Side-chain changes in a minibinder against a DUF1579 protein

The target is a DUF1579 domain-containing protein from Actinomycetes.

Target sequence: MTTTENPIADGRHDFDFLAGTWKVEHRKLVAMADPHCTEWVEFEGVQWMRQTLGGLGNVDNLTIEKMPDGSRYEGMSLCLFDPESGQWSIWWASTIAPGRLDPPVKGRWTGTHGVFECSDTLEGTPIEVRLDWDAFDADTARWEQSFSFDGGQTWVHNWRMSFTRISHEALAA

Starting binder, the first template: GLTAMDLFSMSEEEIEKRAEEVAKNGTPEERERFKKTLRVANAIVLMNPFGEAAKKFPKFFKKLIKLFE

Folding the sequences together gives this model.
Amino acid sequence: MTTTENPIADGRHDFDFLAGTWKVEHRKLVAMADPHCTEWVEFEGVQWMRQTLGGLGNVDNLTIEKMPDGSRYEGMSLCLFDPESGQWSIWWASTIAPGRLDPPVKGRWTGTHGVFECSDTLEGTPIEVRLDWDAFDADTARWEQSFSFDGGQTWVHNWRMSFTRISHEALAA
Amino acid sequence: GLTAMDLFSMSEEEIEKRAEEVAKNGTPEERERFKKTLRVANAIVLMNPFGEAAKKFPKFFKKLIKLFE
């Protein structure tokens, strides 16, 4: 007889720390498709998150009002927890790819560290994608992205978001 | 001047023609501003790593940036 609960893997509260509004400092490789790129761009944005579905989901929104060239960017994530698998799925959408929602990354938290992965292709080249979340305390967190071009043997870090809390309230639309 | 978001609204042919003109005929200030715009566009093209549109441009902007070396 199987139980209908996952008592040691019920992760629906894993993202609760993120609820509210955050200042986010970004550091991103200029050319993530080039494994030899060493040039970085830095910018700052604001991200808010709200839980939904009783904790089985959350939505967040990232706004960068002024990129270095003056442009504005907005992105969002939808996160959903599946109690049957014990995993989260994370979908992303943004103003540069309107009307589109690609397959998610999938993963889970272990304590205060979350690992999420998918396989993809980049201009015909197979890549593996890995996202690492770190929830350091109530007011600081970090998100990092890495690509592998060799089936997960080596990883190239290409994007960091450093979160500092502004408020426990999400911004109103 | 053109921003990264303006470039995402243009065809690749239009962007390439504009980049070639600025690289050839622009003032030093105009060339530097356009190079910054291309660098920003290239950086944000993969801020949505799963987006189909994001995958269209990763080598394209890198190629154009080289015009300003």

Every structure and binding outcome here comes from computation rather than experiment.

1. Would changing the binder's Thr3 to Leu, Asn42 to Gln and Gly51 to Asn make predicted binding weaker or stronger? Stronger, most likely. Loop residue Asn51 hydrogen-bonds through its backbone to target Asp102, which glycine only grazed. Leu3 adds target Asp69 to its contact with Ser71, while Gln42 trades a hydrogen bond to target Val30 for contact with Ala31. The credit cannot be divided, and all three changes enter the template.

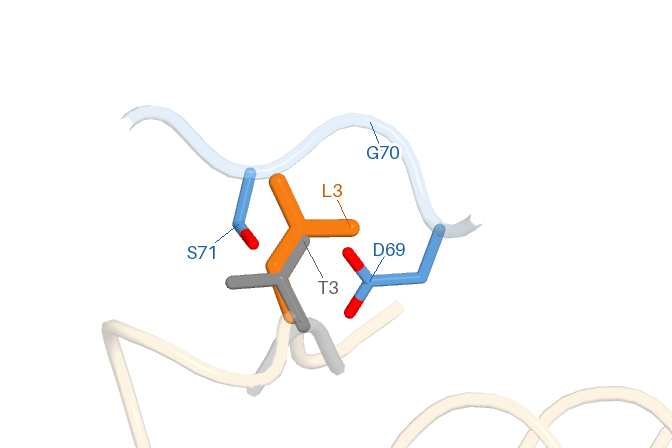
Thr3 to Leu beside target Asp69, Gly70 and Ser71, with the old side chain gray, the new one orange and target residues blue. Dashes in these pictures mark polar contacts in a single prediction; the text counts only contacts that most of the models share.

2. With Ile44 to Met and Lys62 to Arg, is modelled binding tightened or loosened? Tightened, by the look of it. In helix 3, flexible Met44 keeps isoleucine's contacts with target Met67, Tyr73 and Ile96 and also reaches Ser71. In helix 4, Arg62 forms a salt bridge with target Glu123, where lysine had no steady partner. Extra reach may help at either site, and both changes are kept.

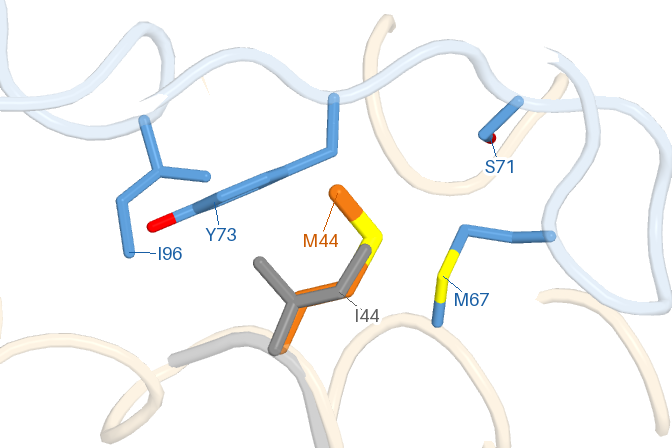
Ile44 to Met among target Met67, Ser71, Tyr73 and Ile96.

3. Is the mutant with Leu46 to Ile, Glu52 to Leu and Lys55 to Arg predicted to be a poorer binder than the template? Yes, a poorer binder. Leu52 replaces a repulsion from target Asp120 with contacts to Asp120, Leu122 and Phe147. However, Arg55 gives up lysine's salt bridge to that aspartate, and Ile46 loses target Ala33 and Leu122. The losses apparently outweigh the gains, so the template stands.

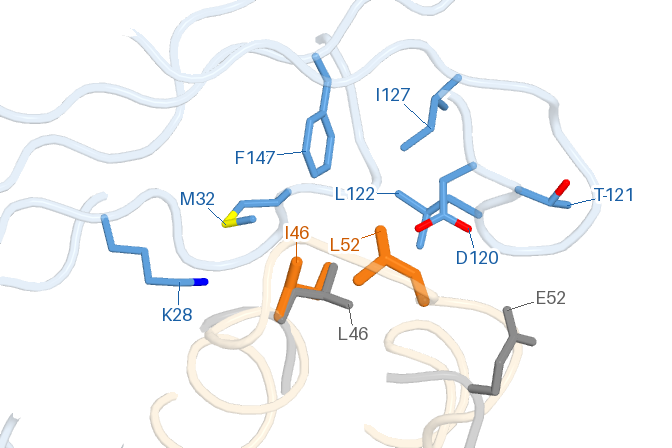
Leu46 to Ile and Glu52 to Leu near target Lys28, Met32, Asp120, Leu122 and Phe147.

4. What is the predicted outcome of Ala4 to Val and Phe50 to Leu? A large reduction. The Phe50 ring rested on target Cys118, Asp120, Ile127 and Val129, whereas the smaller leucine meets Pro103 instead. In helix 1, Val4 loses alanine's backbone hydrogen bond to target Ser71. Either loss could matter, and neither change is kept.

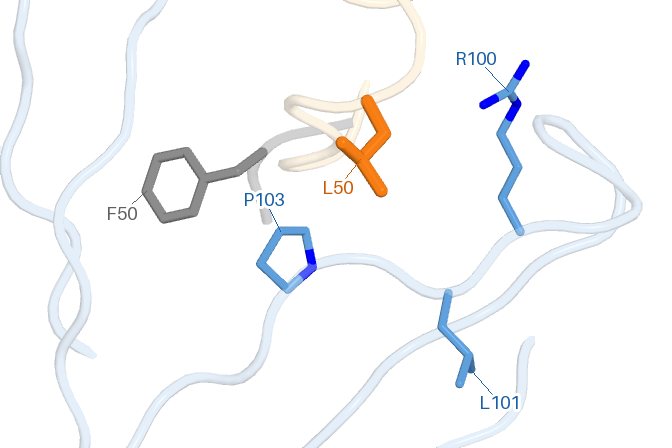
Phe50 to Leu near target Arg100, Leu101 and Pro103, with the old binder overlaid on the new pose.

5. Would Val40 to Lys, Met44 to Ile and Ala53 to Gln give weaker or stronger predicted binding? Much weaker, most likely, and the template stays. The mutant cannot be placed reliably, so its contacts are unknown. Val40 fitted against target Met67, Pro68 and Asp69, where a long, charged lysine may lack room. Undoing Met44, or enlarging Ala53 beside target Arg100, could also contribute.

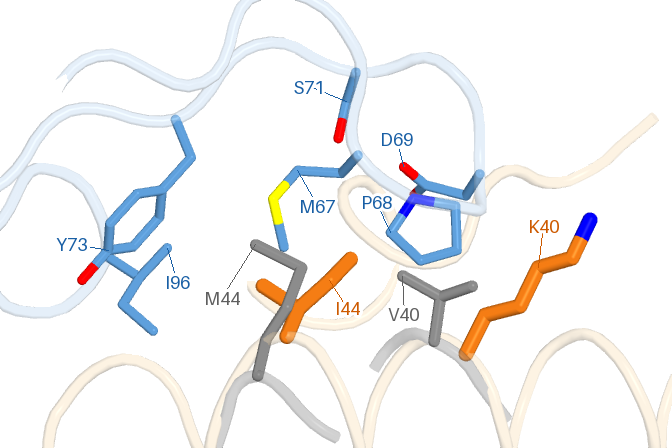
Met44 to Ile and Val40 to Lys near target Met67, Pro68, Asp69 and Tyr73.

6. With Phe8 to Gln and Ala43 to Val, is computed binding tightened or loosened? Greatly loosened, it appears, and both are dropped. Phe8 gave target Ile96 a hydrophobic partner, a role glutamine fills poorly. Ala43 hydrogen-bonded through its backbone to target Lys28 and Val30. Without a trustworthy pose, this mutant cannot show which change is responsible.

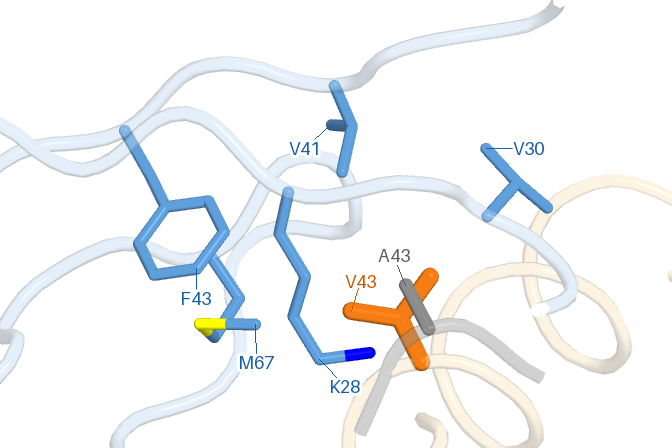
Ala43 to Val beside target Lys28, Val30, Val41 and Phe43.

7. Is the mutant with Thr37 to Ala and Val40 to Arg expected to be a poorer binder? Yes, far poorer, and it is discarded. Again no dependable pose emerges. Thr37 only brushed target Asp69, so suspicion falls on position 40, where a long cation again replaces compact valine. The nearby aspartate seems not to compensate.

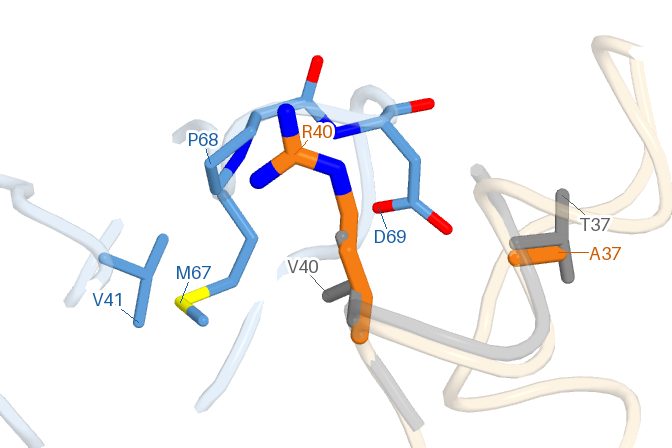
Val40 to Arg and Thr37 to Ala near target Met67, Pro68 and Asp69, with the mutant overlaid on the template's pose.

8. What do Leu3 to Phe and Lys55 to Asn do to predicted binding? They reduce it sharply, so the template stands. Phe3 settles against target Asp69 and Gly70, which leucine scarcely reached. Neutral Asn55 hydrogen-bonds to the backbone of target Leu122 and Glu123 but cannot replace the salt bridge to Asp120. As in mutant 3, losing that bridge accompanies a decline.

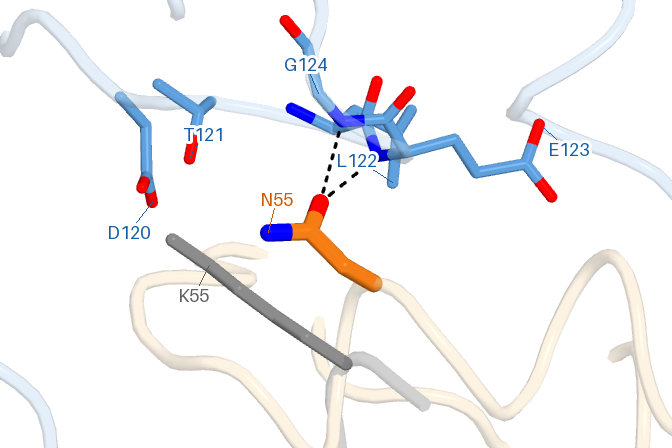
Lys55 to Asn beside target Asp120, Thr121, Leu122 and Glu123.

9. Would Pro49 to Glu, Glu52 to Asp and Arg62 to His weaken or strengthen modelled binding? Weaken it greatly, most likely, and none is retained. Pro49 lay against target Trp92, whereas Glu49 brings a charge to hydrophobic Phe147 and probably makes the binder's loop less rigid. His62 loses the salt bridge to target Glu123. Asp52 escapes repulsion from target Asp120, apparently too small a benefit.

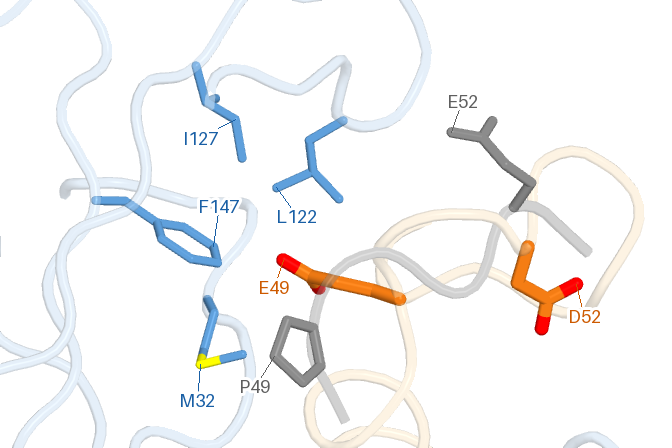
Pro49 to Glu and Glu52 to Asp near target Met32, Leu122 and Phe147, with the old binder overlaid on the new pose.

10. With Ala43 to Gly, Leu46 to Ser and Lys59 to Arg, is predicted binding tightened or loosened? Much loosened, seemingly, and the template stays. The pose is too uncertain to read. Serine cannot cover target Met32, Ala33 and Leu122 as Leu46 did, and glycine may unsettle helix 3 where it bonds to target Val30. Lys59 hardly engaged target Glu123, making it a less likely cause.

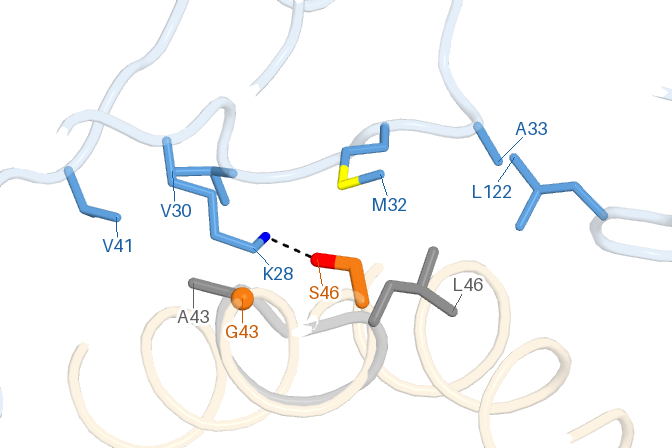
Leu46 to Ser and Ala43 to Gly near target Lys28, Val30, Met32 and Leu122.

11. Is the mutant with Leu46 to Gly and Phe50 to Arg predicted to be a poorer binder? No, it is a far better one and becomes the template. Gly46 sheds leucine's contacts but hydrogen-bonds through its backbone to target Gln145. Arg50 lies along target Pro103, Val105 and Cys118 and hydrogen-bonds to the Pro103 backbone, which leucine's side chain could not do. Binder Met47 and Asn48 gain hydrogen bonds to target Trp92 and Tyr73, respectively. Removing the side chain at 46 may let this segment reseat, though neither change is tested alone.

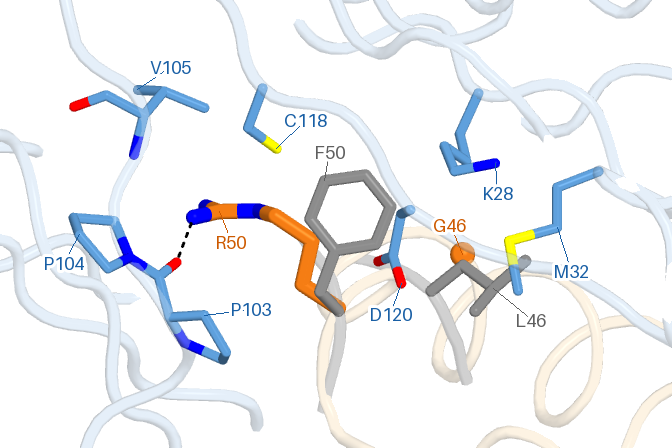
Phe50 to Arg and Leu46 to Gly near target Met32, Pro103, Val105 and Cys118.

12. What is the computed outcome of Arg39 to Glu and Arg62 to Ile? A steep reduction, leaving the template as it is. Binder Arg39 formed a salt bridge with the target's Glu39, and the change puts like charges together. Ile62 also abandons the bridge to target Glu123. These acidic sites appear to favor positive partners, though their separate importance is unknown.

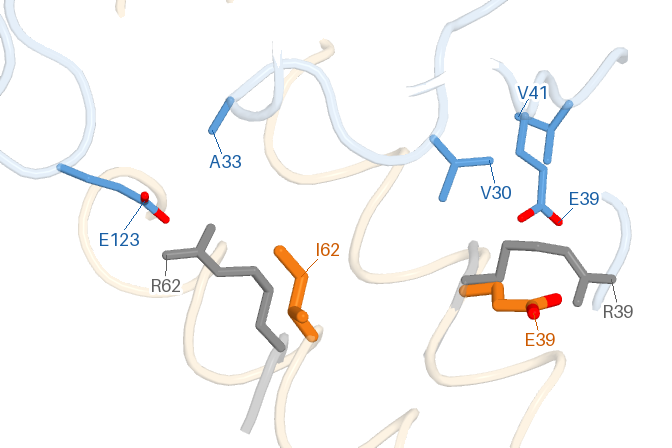
Arg39 to Glu and Arg62 to Ile near target Val30, Glu39 and Glu123.

13. Would Val40 to Ser and Ala53 to Pro make predicted binding weaker or stronger? Far weaker, most likely, so neither is kept. Ser40 hydrogen-bonds to target Asp69 but loses valine's contacts with Met67 and Pro68. Pro53, like alanine, only skims target Arg100, yet may distort helix 4. Together with the lysine and arginine mutants, this suggests position 40 needs a compact, nonpolar side chain.

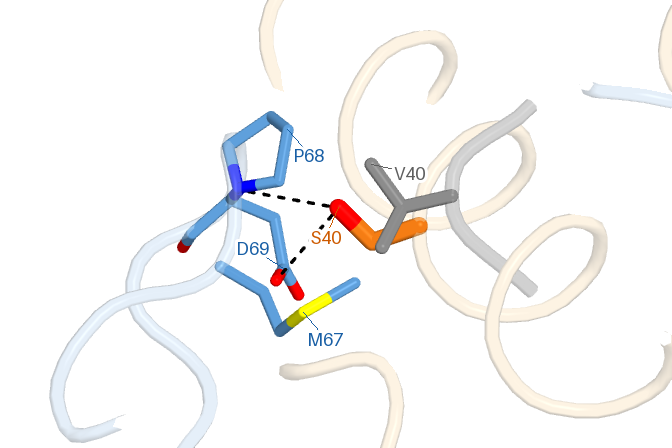
Val40 to Ser beside target Met67, Pro68 and Asp69.

14. With Met5 to Gln and Ala54 to Met, is modelled binding tightened or loosened? Tightened, by the look of it, and both join the template. Gln5 leaves target Tyr73, Thr95 and Ile96 and hydrogen-bonds to the Arg72 backbone. Met54 reaches Ile96 from a position that had no lasting contact, and binder Met44 regains it too. Together they plausibly add a polar link while keeping Ile96 covered.

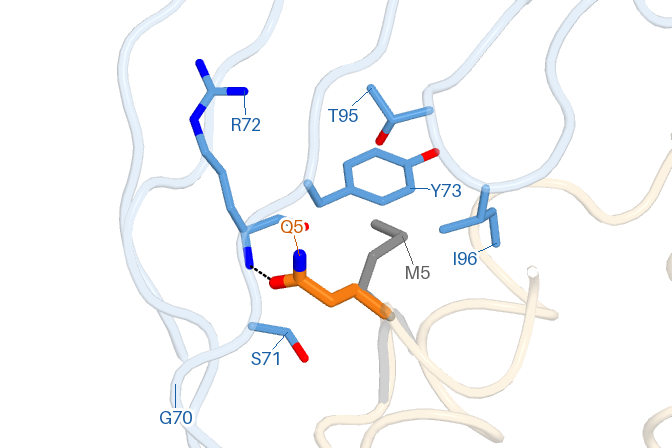
Met5 to Gln near target Ser71, Arg72, Tyr73 and Ile96.

15. Is the mutant with Gly1 to Ser and Ala43 to Val expected to be a poorer binder? No, an equivalent one, so the template stays. Position 1 makes no stable contact either way. Val43 touches target Lys28, Val30, Val41 and Phe43, but the backbone hydrogen bonds from position 43 to target Val30 and from Gly46 to target Gln145 disappear, perhaps cancelling the gain. This tolerance points toward Phe8 to Gln as the trouble in mutant 6, although the templates differ.

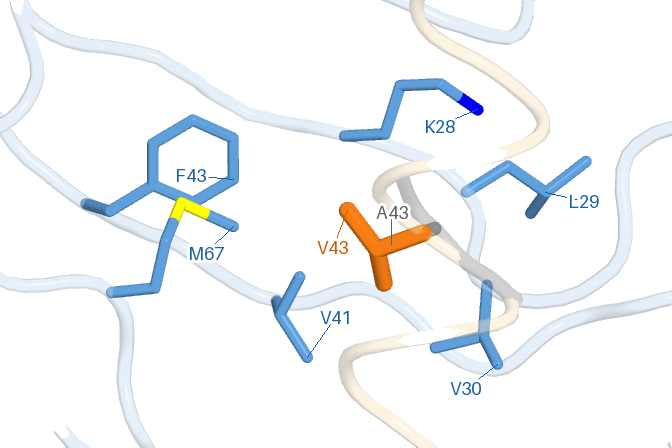
Ala43 to Val among target Lys28, Val30, Val41 and Phe43.

The best design is mutant 14, predicted to bind far better than the starting binder, with a confidently modelled interface.

Final sequence: GLLAQDLFSMSEEEIEKRAEEVAKNGTPEERERFKKTLRVAQAMVGMNPRNEAMKKFPKFFRKLIKLFE

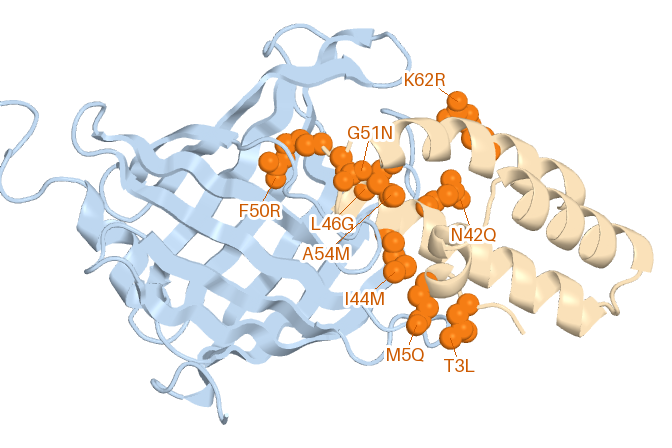
The final complex, with the target pale blue, the binder pale orange and side chains that differ from the start as orange spheres.

The predictions favor a nonpolar center built on helix 3: compact Val40 against target Met67 and Pro68, Met44 against Tyr73, and the never-varied Met47 among Phe43, Tyr73 and Trp159. Binder Phe8, Met44 and Met54 cover target Ile96, while position 43 accepts alanine or valine. Around the following loop, they favor Gly46 paired with Arg50, a retained Pro49, and hydrogen bonds from Asn48 and Asn51. Gln5 supplies another to the target's backbone.

They also favor positive Arg39, Lys55 and Arg62 opposite target Glu39, Asp120 and Glu123, respectively. They disfavor breaking those salt bridges, placing charged or polar residues at 40, and probably removing the ring at 8. Because changes always come in groups, each single-position preference remains an inference.